# Shaping a nanobody against sporulation initiation phosphotransferase F

The target, bacterial sporulation initiation phosphotransferase F: MGNERKKILVVDDEVLIGITLRIVLSSEGAVEYAANGKEALEKIAGATYDVFIVDMNMPIMNGMEFYKEAVKTFSGIKERIIFFTGTCEESCLSFFREHKLRYLAKPSEPEYLKDSVREILEQNQTLIVNS

The starting nanobody (VHH): QVQLQESGGGLVQAGGSLRLSCAVSGSFSRIQNMGWYRQAPGKQREFVASININGNTNYRDSVKGRFTISRDNAKNTVYLQMNSLKPEDTAVYYCNALSFGRGPSGPIEDYWGQGTQVTVSS

Structure prediction before any mutation:
Amino acid sequence: MGNERKKILVVDDEVLIGITLRIVLSSEGAVEYAANGKEALEKIAGATYDVFIVDMNMPIMNGMEFYKEAVKTFSGIKERIIFFTGTCEESCLSFFREHKLRYLAKPSEPEYLKDSVREILEQNQTLIVNS
Amino acid sequence: QVQLQESGGGLVQAGGSLRLSCAVSGSFSRIQNMGWYRQAPGKQREFVASININGNTNYRDSVKGRFTISRDNAKNTVYLQMNSLKPEDTAVYYCNALSFGRGPSGPIEDYWGQGTQVTVSS
């Protein structure tokens, strides 16, 4: 087994989501939590993450605002992010459509989220090997 | 793959009602969001209503209280019930789906139906 455990950042204002996803994704990597986009930006400044699971509707800094800031300094985020959110207004749907992002509606079967995480991890694994 | 077919359009007098249907063939369970959009001649397509896989809905402000979006998973169909129709509602109505495009949970792709004409006369 490899020496480096993959790191997953969950960004959601509901703490129960963080707790639940830590359980669901424990076999895929170490799960860390941020309560909003501003906390998530602070964590990205201090560490490298392999996967981001981000809610759209959060106080302080929402998921769309987080993505727009994060992409300025972490160019690989598009390939590593999954939006996991409930209610989604047209501006939110248009954003996913325009950027061709990964999106799962809450709640989702755990297997769909796990599969999406694994796809991201496999893509990054493949890129490292080929370069 | 997802294919969408609209039906239920037609001519109706102001104050009347119509029910649009969007039948989905292909991978209905992979669809995260379904929506209705409309386009009047010479205008940009505009959002009308959406419903996600879990039943959460959103509406354009001008149709709130008059239009209702719903889905029937047993029939793989999404509906738009349009009540209290106004001449301003005249447009071609398009069904939209946001679905996984690649793999079991890959990036989102969007799919569109052919459209159905709704004409509201005064």

The site on the target runs from the Gly86–Glu89 loop through a helix bearing Glu90, Leu93 and Arg97 to the Tyr103–Ala105 strand and its flanking loops. Beyond lies another helix, bearing Tyr112, Ser116 and Glu119.

All structures and binding outcomes here come from computation, and none is measured. Residues are numbered sequentially along each chain, without an antibody numbering scheme. Each design is made from, and compared with, the best so far, called the working design.

## 1. N33Y/D110E

What does N33Y/D110E do to the starting nanobody?

It gives a much poorer predicted binder. Originally, CDR1 Asn33 rests against target Leu93, and CDR3 Asp110 forms a salt bridge with target Arg97. Both replacements are larger and may fit badly against this helix, but the mutant has no reliable placement to confirm it.

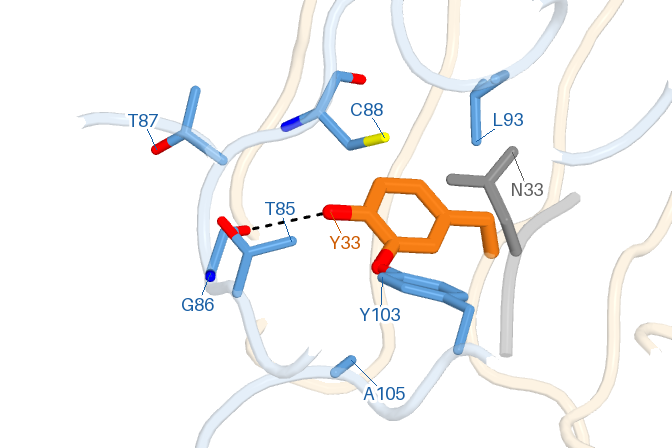
N33Y is shown near target Leu93 and Tyr103, with the old side chain gray, the new one orange and target residues blue. These views use one predicted model apiece and draw its polar contacts as dashes; a bond that most other predictions lack is treated as absent in the text.

## 2. R102P/G103T

How does CDR3 respond to R102P/G103T?

The pair is expected to hurt. Binder Arg102 and Gly103 only graze target Glu119, and their replacements cannot be located with confidence. Proline and threonine both restrict the backbone, so the cost may lie in loop shape.

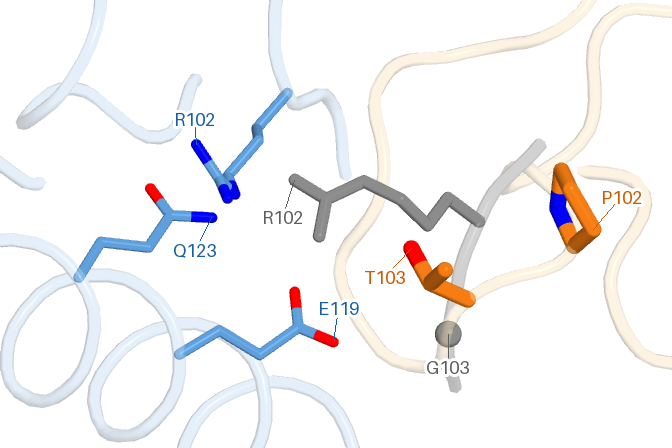
R102P/G103T is overlaid on the earlier design's pose, near target Arg102, Glu119 and Gln123.

## 3. S50I/D110S

Does S50I/D110S help or hurt?

The calculation strongly disfavors it. CDR2 Ser50 makes only faint contact with target Cys88 and Leu93, whereas binder Asp110 pairs with target Arg97. The new contacts are uncertain, but serine cannot supply that salt bridge, and isoleucine may crowd the surface.

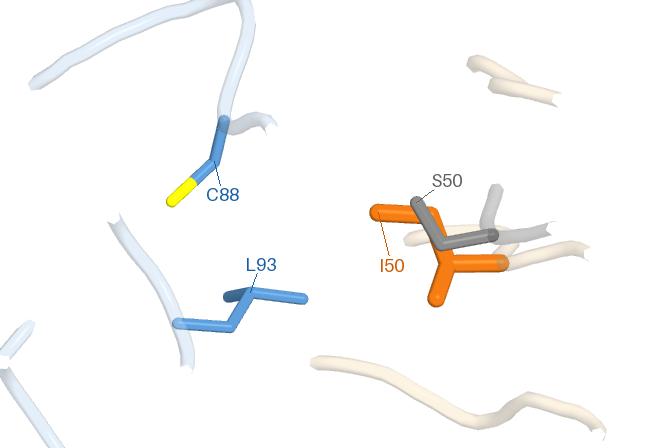
S50I appears beside target Cys88 and Leu93.

## 4. N33K/S105D

What follows from adding charges with N33K/S105D?

The change is predicted to be very damaging. CDR3 Ser105 hydrogen-bonds to the backbone of target Tyr112 and, through its own backbone, to target Ser116. No dependable complex emerges for the mutant. Aspartate may be repelled by that helix's acidic residues, while lysine may be a poor neighbor for target Leu93.

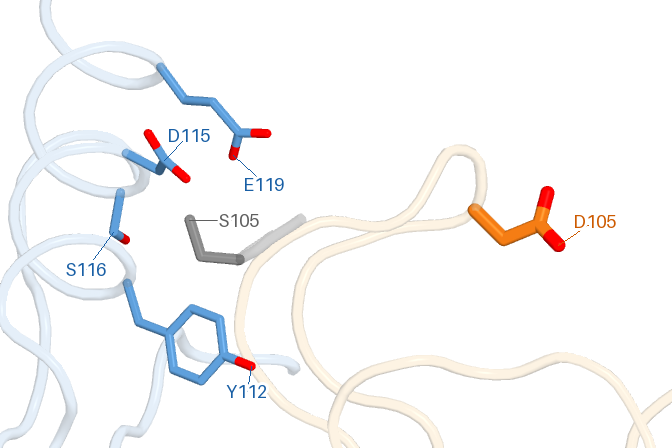
S105D is overlaid on the earlier design's pose, near target Tyr112, Asp115, Ser116 and Glu119.

## 5. N33S/N54Q

How do the polar swaps N33S/N54Q fare?

They make a far poorer predicted binder. CDR2 Asn54 hydrogen-bonds to the backbone of target Lys106 and Pro107, and glutamine may be too long for that geometry. Serine may also cover target Leu93 less well than binder Asn33 does. Both are inferences, since the mutant's position is unresolved.

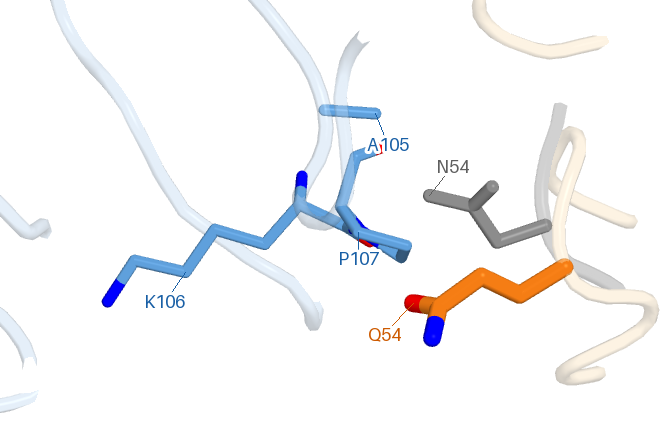
N54Q is shown with target Ala105, Lys106 and Pro107.

## 6. N54R/G106I

What is the effect of N54R/G106I?

It is expected to hurt badly, and the model settles on no clear binding arrangement. Arginine probably cannot reproduce the backbone hydrogen bonds of binder Asn54. Isoleucine also adds bulk where CDR3 Gly106 only brushes target Arg102 and Glu119.

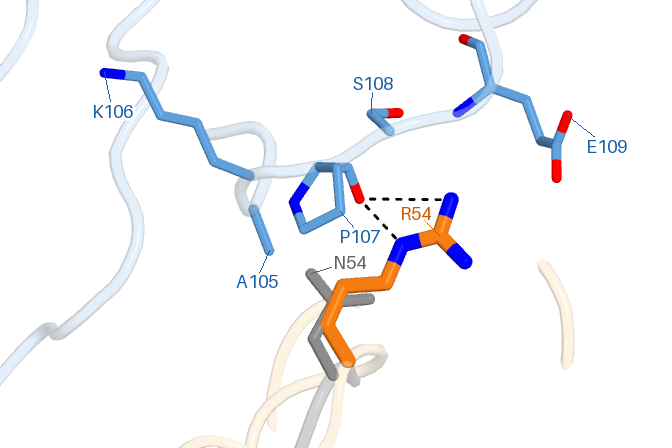
N54R is drawn beside the target stretch from Ala105 to Glu109.

## 7. G106N/P107A

Does G106N/P107A suit CDR3?

The calculation disfavors it. Binder Pro107 leans on target Arg102, which the neighboring glycine just reaches. The new contacts cannot be trusted, but replacing a glycine–proline pair could alter the turn of the loop. The starting nanobody remains the working design.

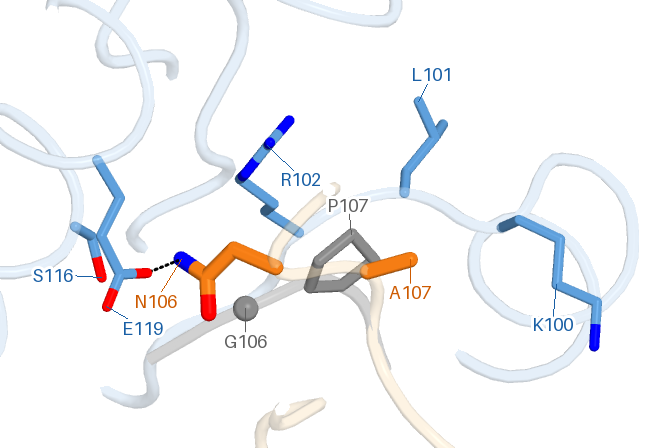
G106N/P107A appears near target Lys100, Arg102 and Glu119.

## 8. F100W/P107I

What comes of larger hydrophobic side chains in F100W/P107I?

The result is a much poorer predicted binder. Beforehand, CDR3 Phe100 sits against target Leu104 and binder Pro107 against target Arg102. Afterward, no convincing placement is found. Tryptophan may be too bulky, or the loop may need proline's rigidity.

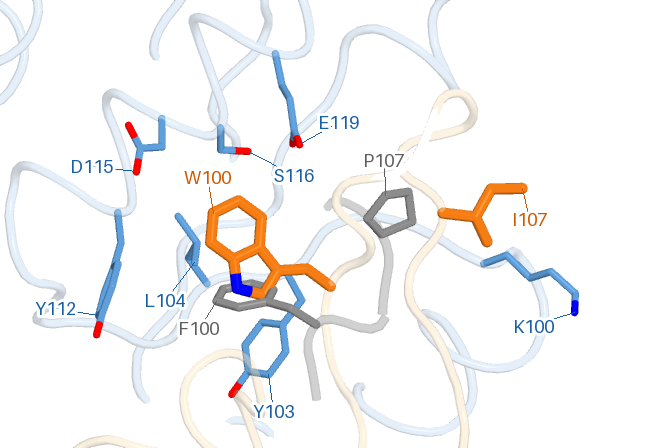
F100W/P107I is shown with target Lys100, Tyr103, Leu104 and Tyr112.

## 9. S29R/N52D

What follows from adding charges with S29R/N52D?

The pair is predicted to be advantageous and enters the working design. CDR1 Ser29 grazes target Tyr112, while its replacement finds no stable partner. In CDR2, Asp52 keeps the contact with target Ala105 but loses asparagine's hydrogen bond to the backbone of target Gly86.

The benefit may be indirect: binder Arg30 gains a salt bridge with target Glu119, and binder Phe100 reaches target Ile82. Neither mutation can be credited alone.

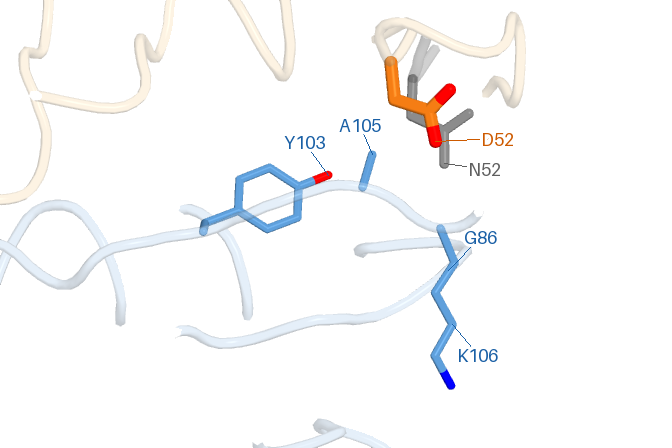
N52D is drawn near target Gly86, Tyr103, Ala105 and Lys106.

## 10. N33R/D52E

Do the longer side chains of N33R/D52E help or hurt?

They are expected to hurt. Binder Arg33 still meets target Leu93 and adds a salt bridge with target Glu90, but lies near the like charge of target Arg97. Binder Glu52 stays against target Ala105 and adds a hydrogen bond to target Tyr103.

Meanwhile, binder Gln32 and Asn54 lose their hydrogen bonds to the target backbone at Ala105 and Pro107, respectively. These losses and the repulsion may outweigh the gains.

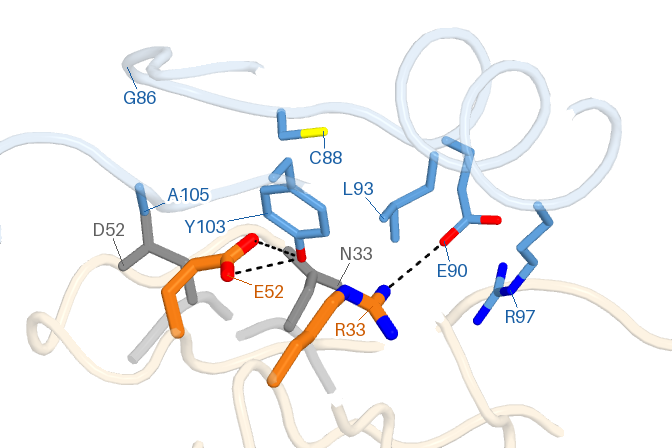
N33R/D52E appears with target Glu90, Leu93, Arg97, Tyr103 and Ala105.

## 11. D52L/N58D

How does CDR2 respond to D52L/N58D?

This design is strongly disfavored by the calculation. In the working design, binder Asp52 touches target Ala105 and binder Asn58 touches target Glu89. The mutant's contacts are uncertain, but leucine may suit the nearby polar backbone poorly, and the new aspartate may repel target Glu89.

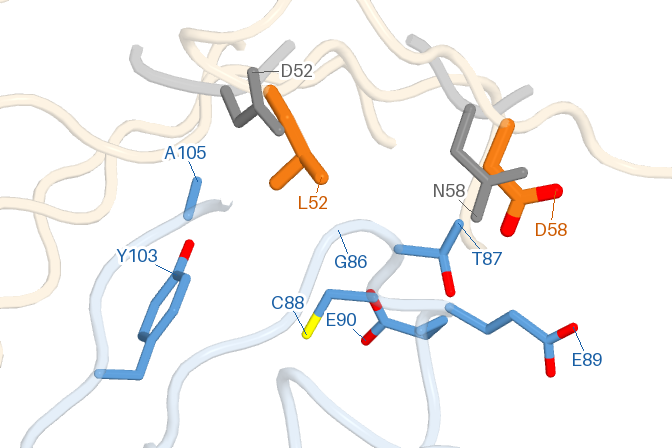
D52L/N58D is shown near target Gly86, Glu89, Glu90 and Ala105.

## 12. I108W/D110W

What do the tryptophans of I108W/D110W bring?

They are predicted to be highly damaging. CDR3 Ile108 lies against target Lys100 and Leu101, and binder Asp110 pairs with target Arg97. With no credible structure for the new complex, lost charge pairing and excess bulk are plausible causes.

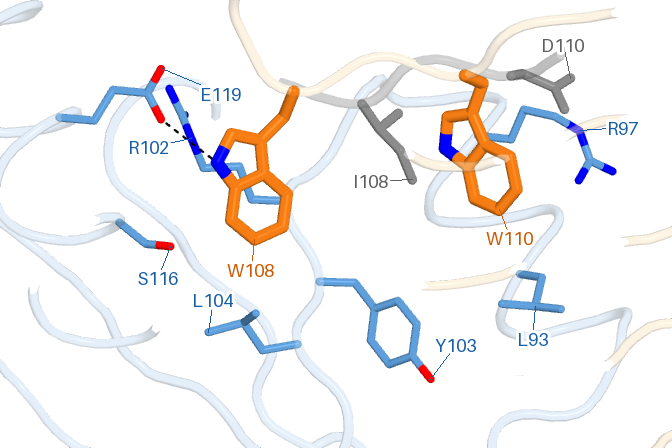
I108W/D110W is drawn with target Leu93, Arg97, Arg102 and Tyr103.

## 13. N56G/F100M

How does N56G/F100M compare?

It is a better predicted binder and becomes the working design. CDR2 Asn56 skims target Thr87 and Lys106, and glycine keeps only the first contact. Binder Met100 retains phenylalanine's contacts with target Arg102 and Leu104, trading target Ile82 and Ser116 for Tyr103. The salt bridge with target Glu119 passes from binder Arg30 to Arg29.

Flexible methionine may fit the strand better, or glycine may ease the CDR2 turn.

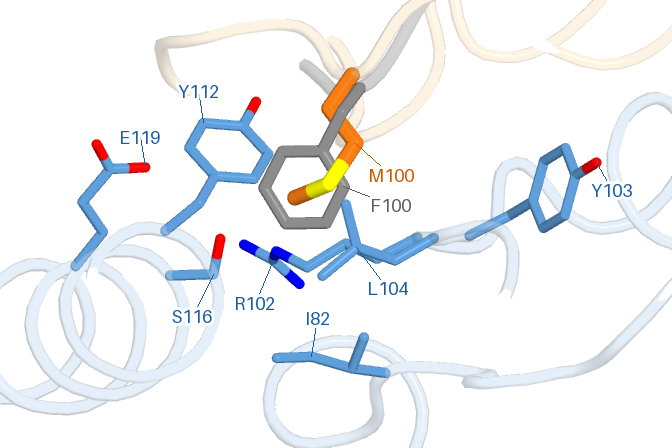
F100M appears among target Ile82, Arg102, Tyr103, Leu104 and Ser116.

## 14. D52L/I108L

What do the leucines of D52L/I108L do?

They are expected to hurt greatly. Binder Asp52 now hydrogen-bonds to target Thr87, which a leucine side chain cannot do, and binder Ile108 nestles against target Phe96 and Lys100. The mutant cannot be placed reliably. D52L is shared with design 11, which casts suspicion on it without isolating it.

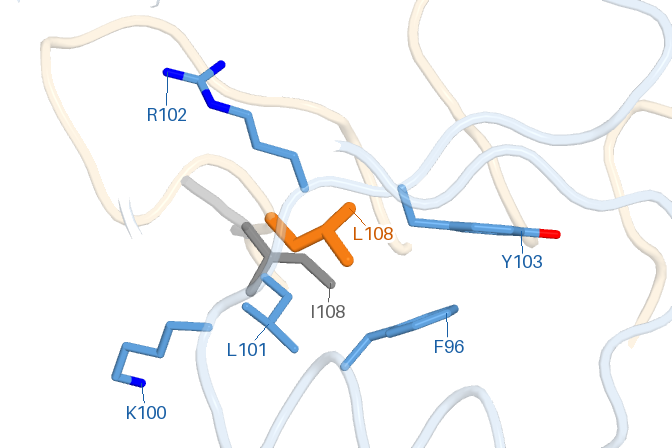
I108L is shown near target Phe96, Lys100 and Leu101.

## 15. T57V/L98Y

Does T57V/L98Y suit the site?

The calculation favors it, and both mutations carry forward. CDR2 Val57, like threonine, only brushes target Thr87. CDR3 Leu98 rests on target Leu93 and Arg97, whereas tyrosine contacts target Phe96, Arg97 and Tyr103 and hydrogen-bonds to the target backbone at Phe96 and Leu101.

Binder Arg30 gains a salt bridge with target Glu109, and binder Asn33 a hydrogen bond to target Tyr103. These additions may offset the lost contact between framework Tyr37 and target Glu90.

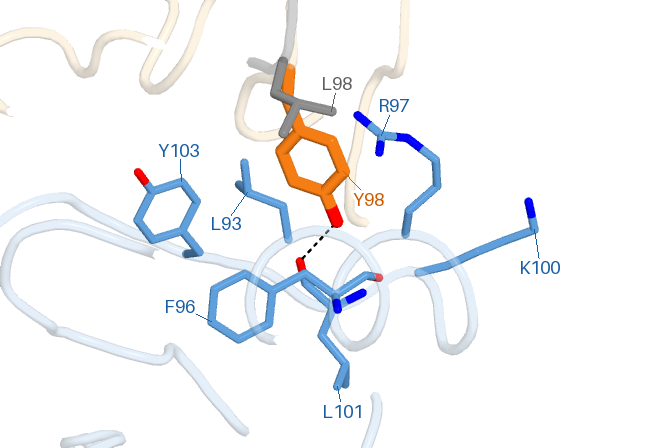
L98Y is drawn with target Leu93, Phe96, Arg97, Leu101 and Tyr103.

## 16. M100W/I108Y

How do the aromatic rings of M100W/I108Y fare?

They yield a poorer predicted binder. Binder Trp100 keeps methionine's contact with target Arg102 but exchanges target Leu104 for Ser116. Binder Tyr108 keeps target Lys100 while losing isoleucine's contacts with target Leu101 and Arg102. The rings appear to fit this surface less closely.

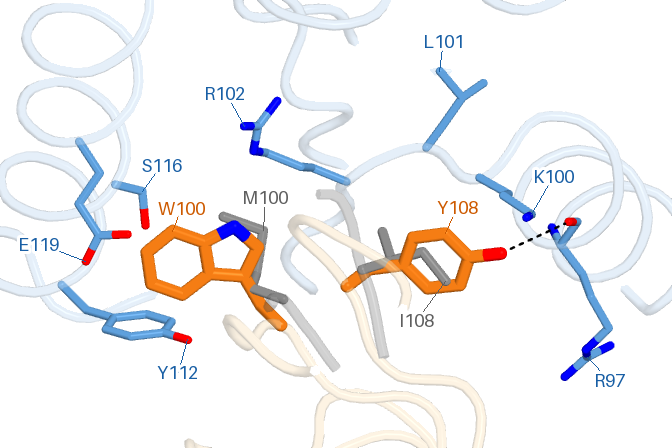
M100W/I108Y appears near target Lys100, Leu101, Arg102 and Ser116.

## 17. Y98L/G106S

What happens when Y98L/G106S pairs a reversion with a new serine?

The pair is expected to help and joins the working design. Binder Leu98 returns to target Leu93 and Arg97, giving up tyrosine's hydrogen bonds, and binder Asn33 loses its contact with target Tyr103. In exchange, framework Tyr37 regains target Glu90, and binder Arg30 hydrogen-bonds to target Tyr112.

Binder Ser106, like the glycine, has no lasting target contact and may act through loop shape. Because both swaps at binder position 98 come with another mutation, they do not rank leucine against tyrosine.

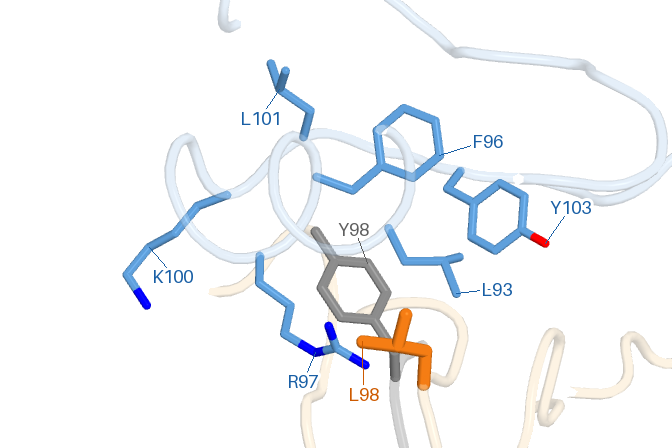
Y98L is shown with target Leu93, Phe96, Arg97 and Tyr103.

## 18. N58M/N96S

What is the effect of N58M/N96S?

It is predicted to be tolerated, with no clear gain, so the working design stays. Binder Met58 replaces a hydrogen bond to the backbone of target Cys88 with packing along target Thr87–Glu89. CDR3 Ser96 preserves asparagine's hydrogen bond to target Arg97. Binder Asn33 gains contact with target Tyr103 as framework Tyr37 loses target Glu90, and these trades may cancel.

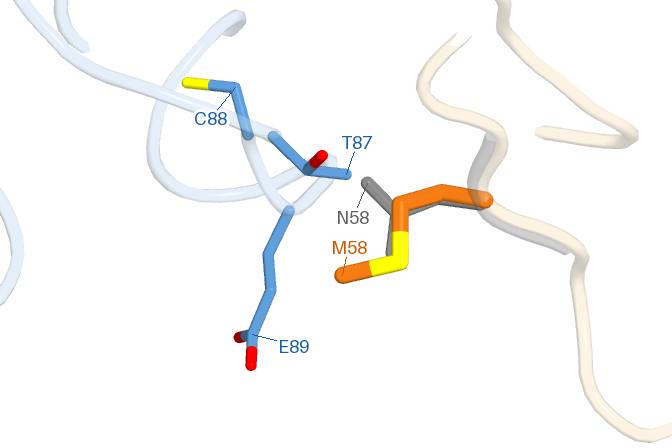
N58M is drawn beside target Thr87, Cys88 and Glu89.

## What this target wants from a binder

Design 17 is the best overall. It carries S29R/N52D/N56G/T57V/F100M/G106S and is a far better predicted binder than the start, with a confidently modelled interface.

Its sequence: QVQLQESGGGLVQAGGSLRLSCAVSGSFRRIQNMGWYRQAPGKQREFVASIDINGGVNYRDSVKGRFTISRDNAKNTVYLQMNSLKPEDTAVYYCNALSMGRGPSSPIEDYWGQGTQVTVSS

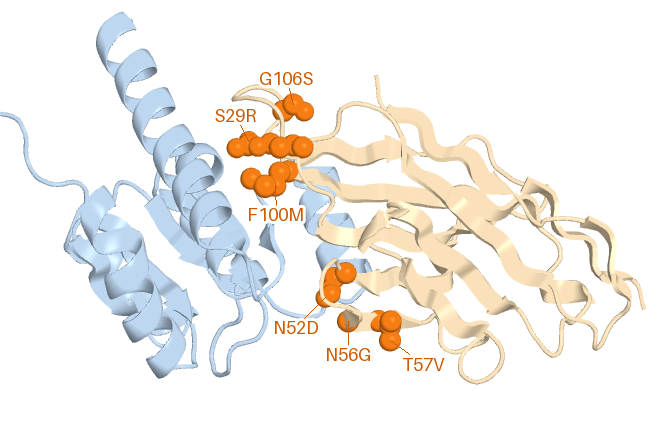
The final complex shows the target in pale blue and the binder in pale orange, with side chains that differ from the start as orange spheres.

The predictions favor polar partners around target Arg97: a short acidic Asp110 on the binder, with hydrogen bonds from Tyr37 and Asn96. Binder Leu98 and Trp112 add packing there, while binder Tyr37 and Phe47 cover target Glu90.

Along the target's exposed backbone, they favor amides at binder Gln32 and Asn54, with more latitude at Asn58. Nonaromatic, hydrophobic Met100, Pro107 and Ile108 in CDR3 suit the target's Lys100–Leu104 stretch. Positive charges at CDR1 Arg29 and Arg30 meet target Glu119 and Glu109, respectively.

Mutations come in pairs throughout, so cautions about single positions are inferences. On the binder, the predictions argue against replacing Asn33, Asn54, Pro107 or Asp110, and against leucine or glutamate at 52, tryptophan at 100 and aromatic rings at 108. Each favored step includes a mutation at a position with little direct target contact, although other changes at such positions are disfavored, notably those likely to stiffen or crowd CDR3.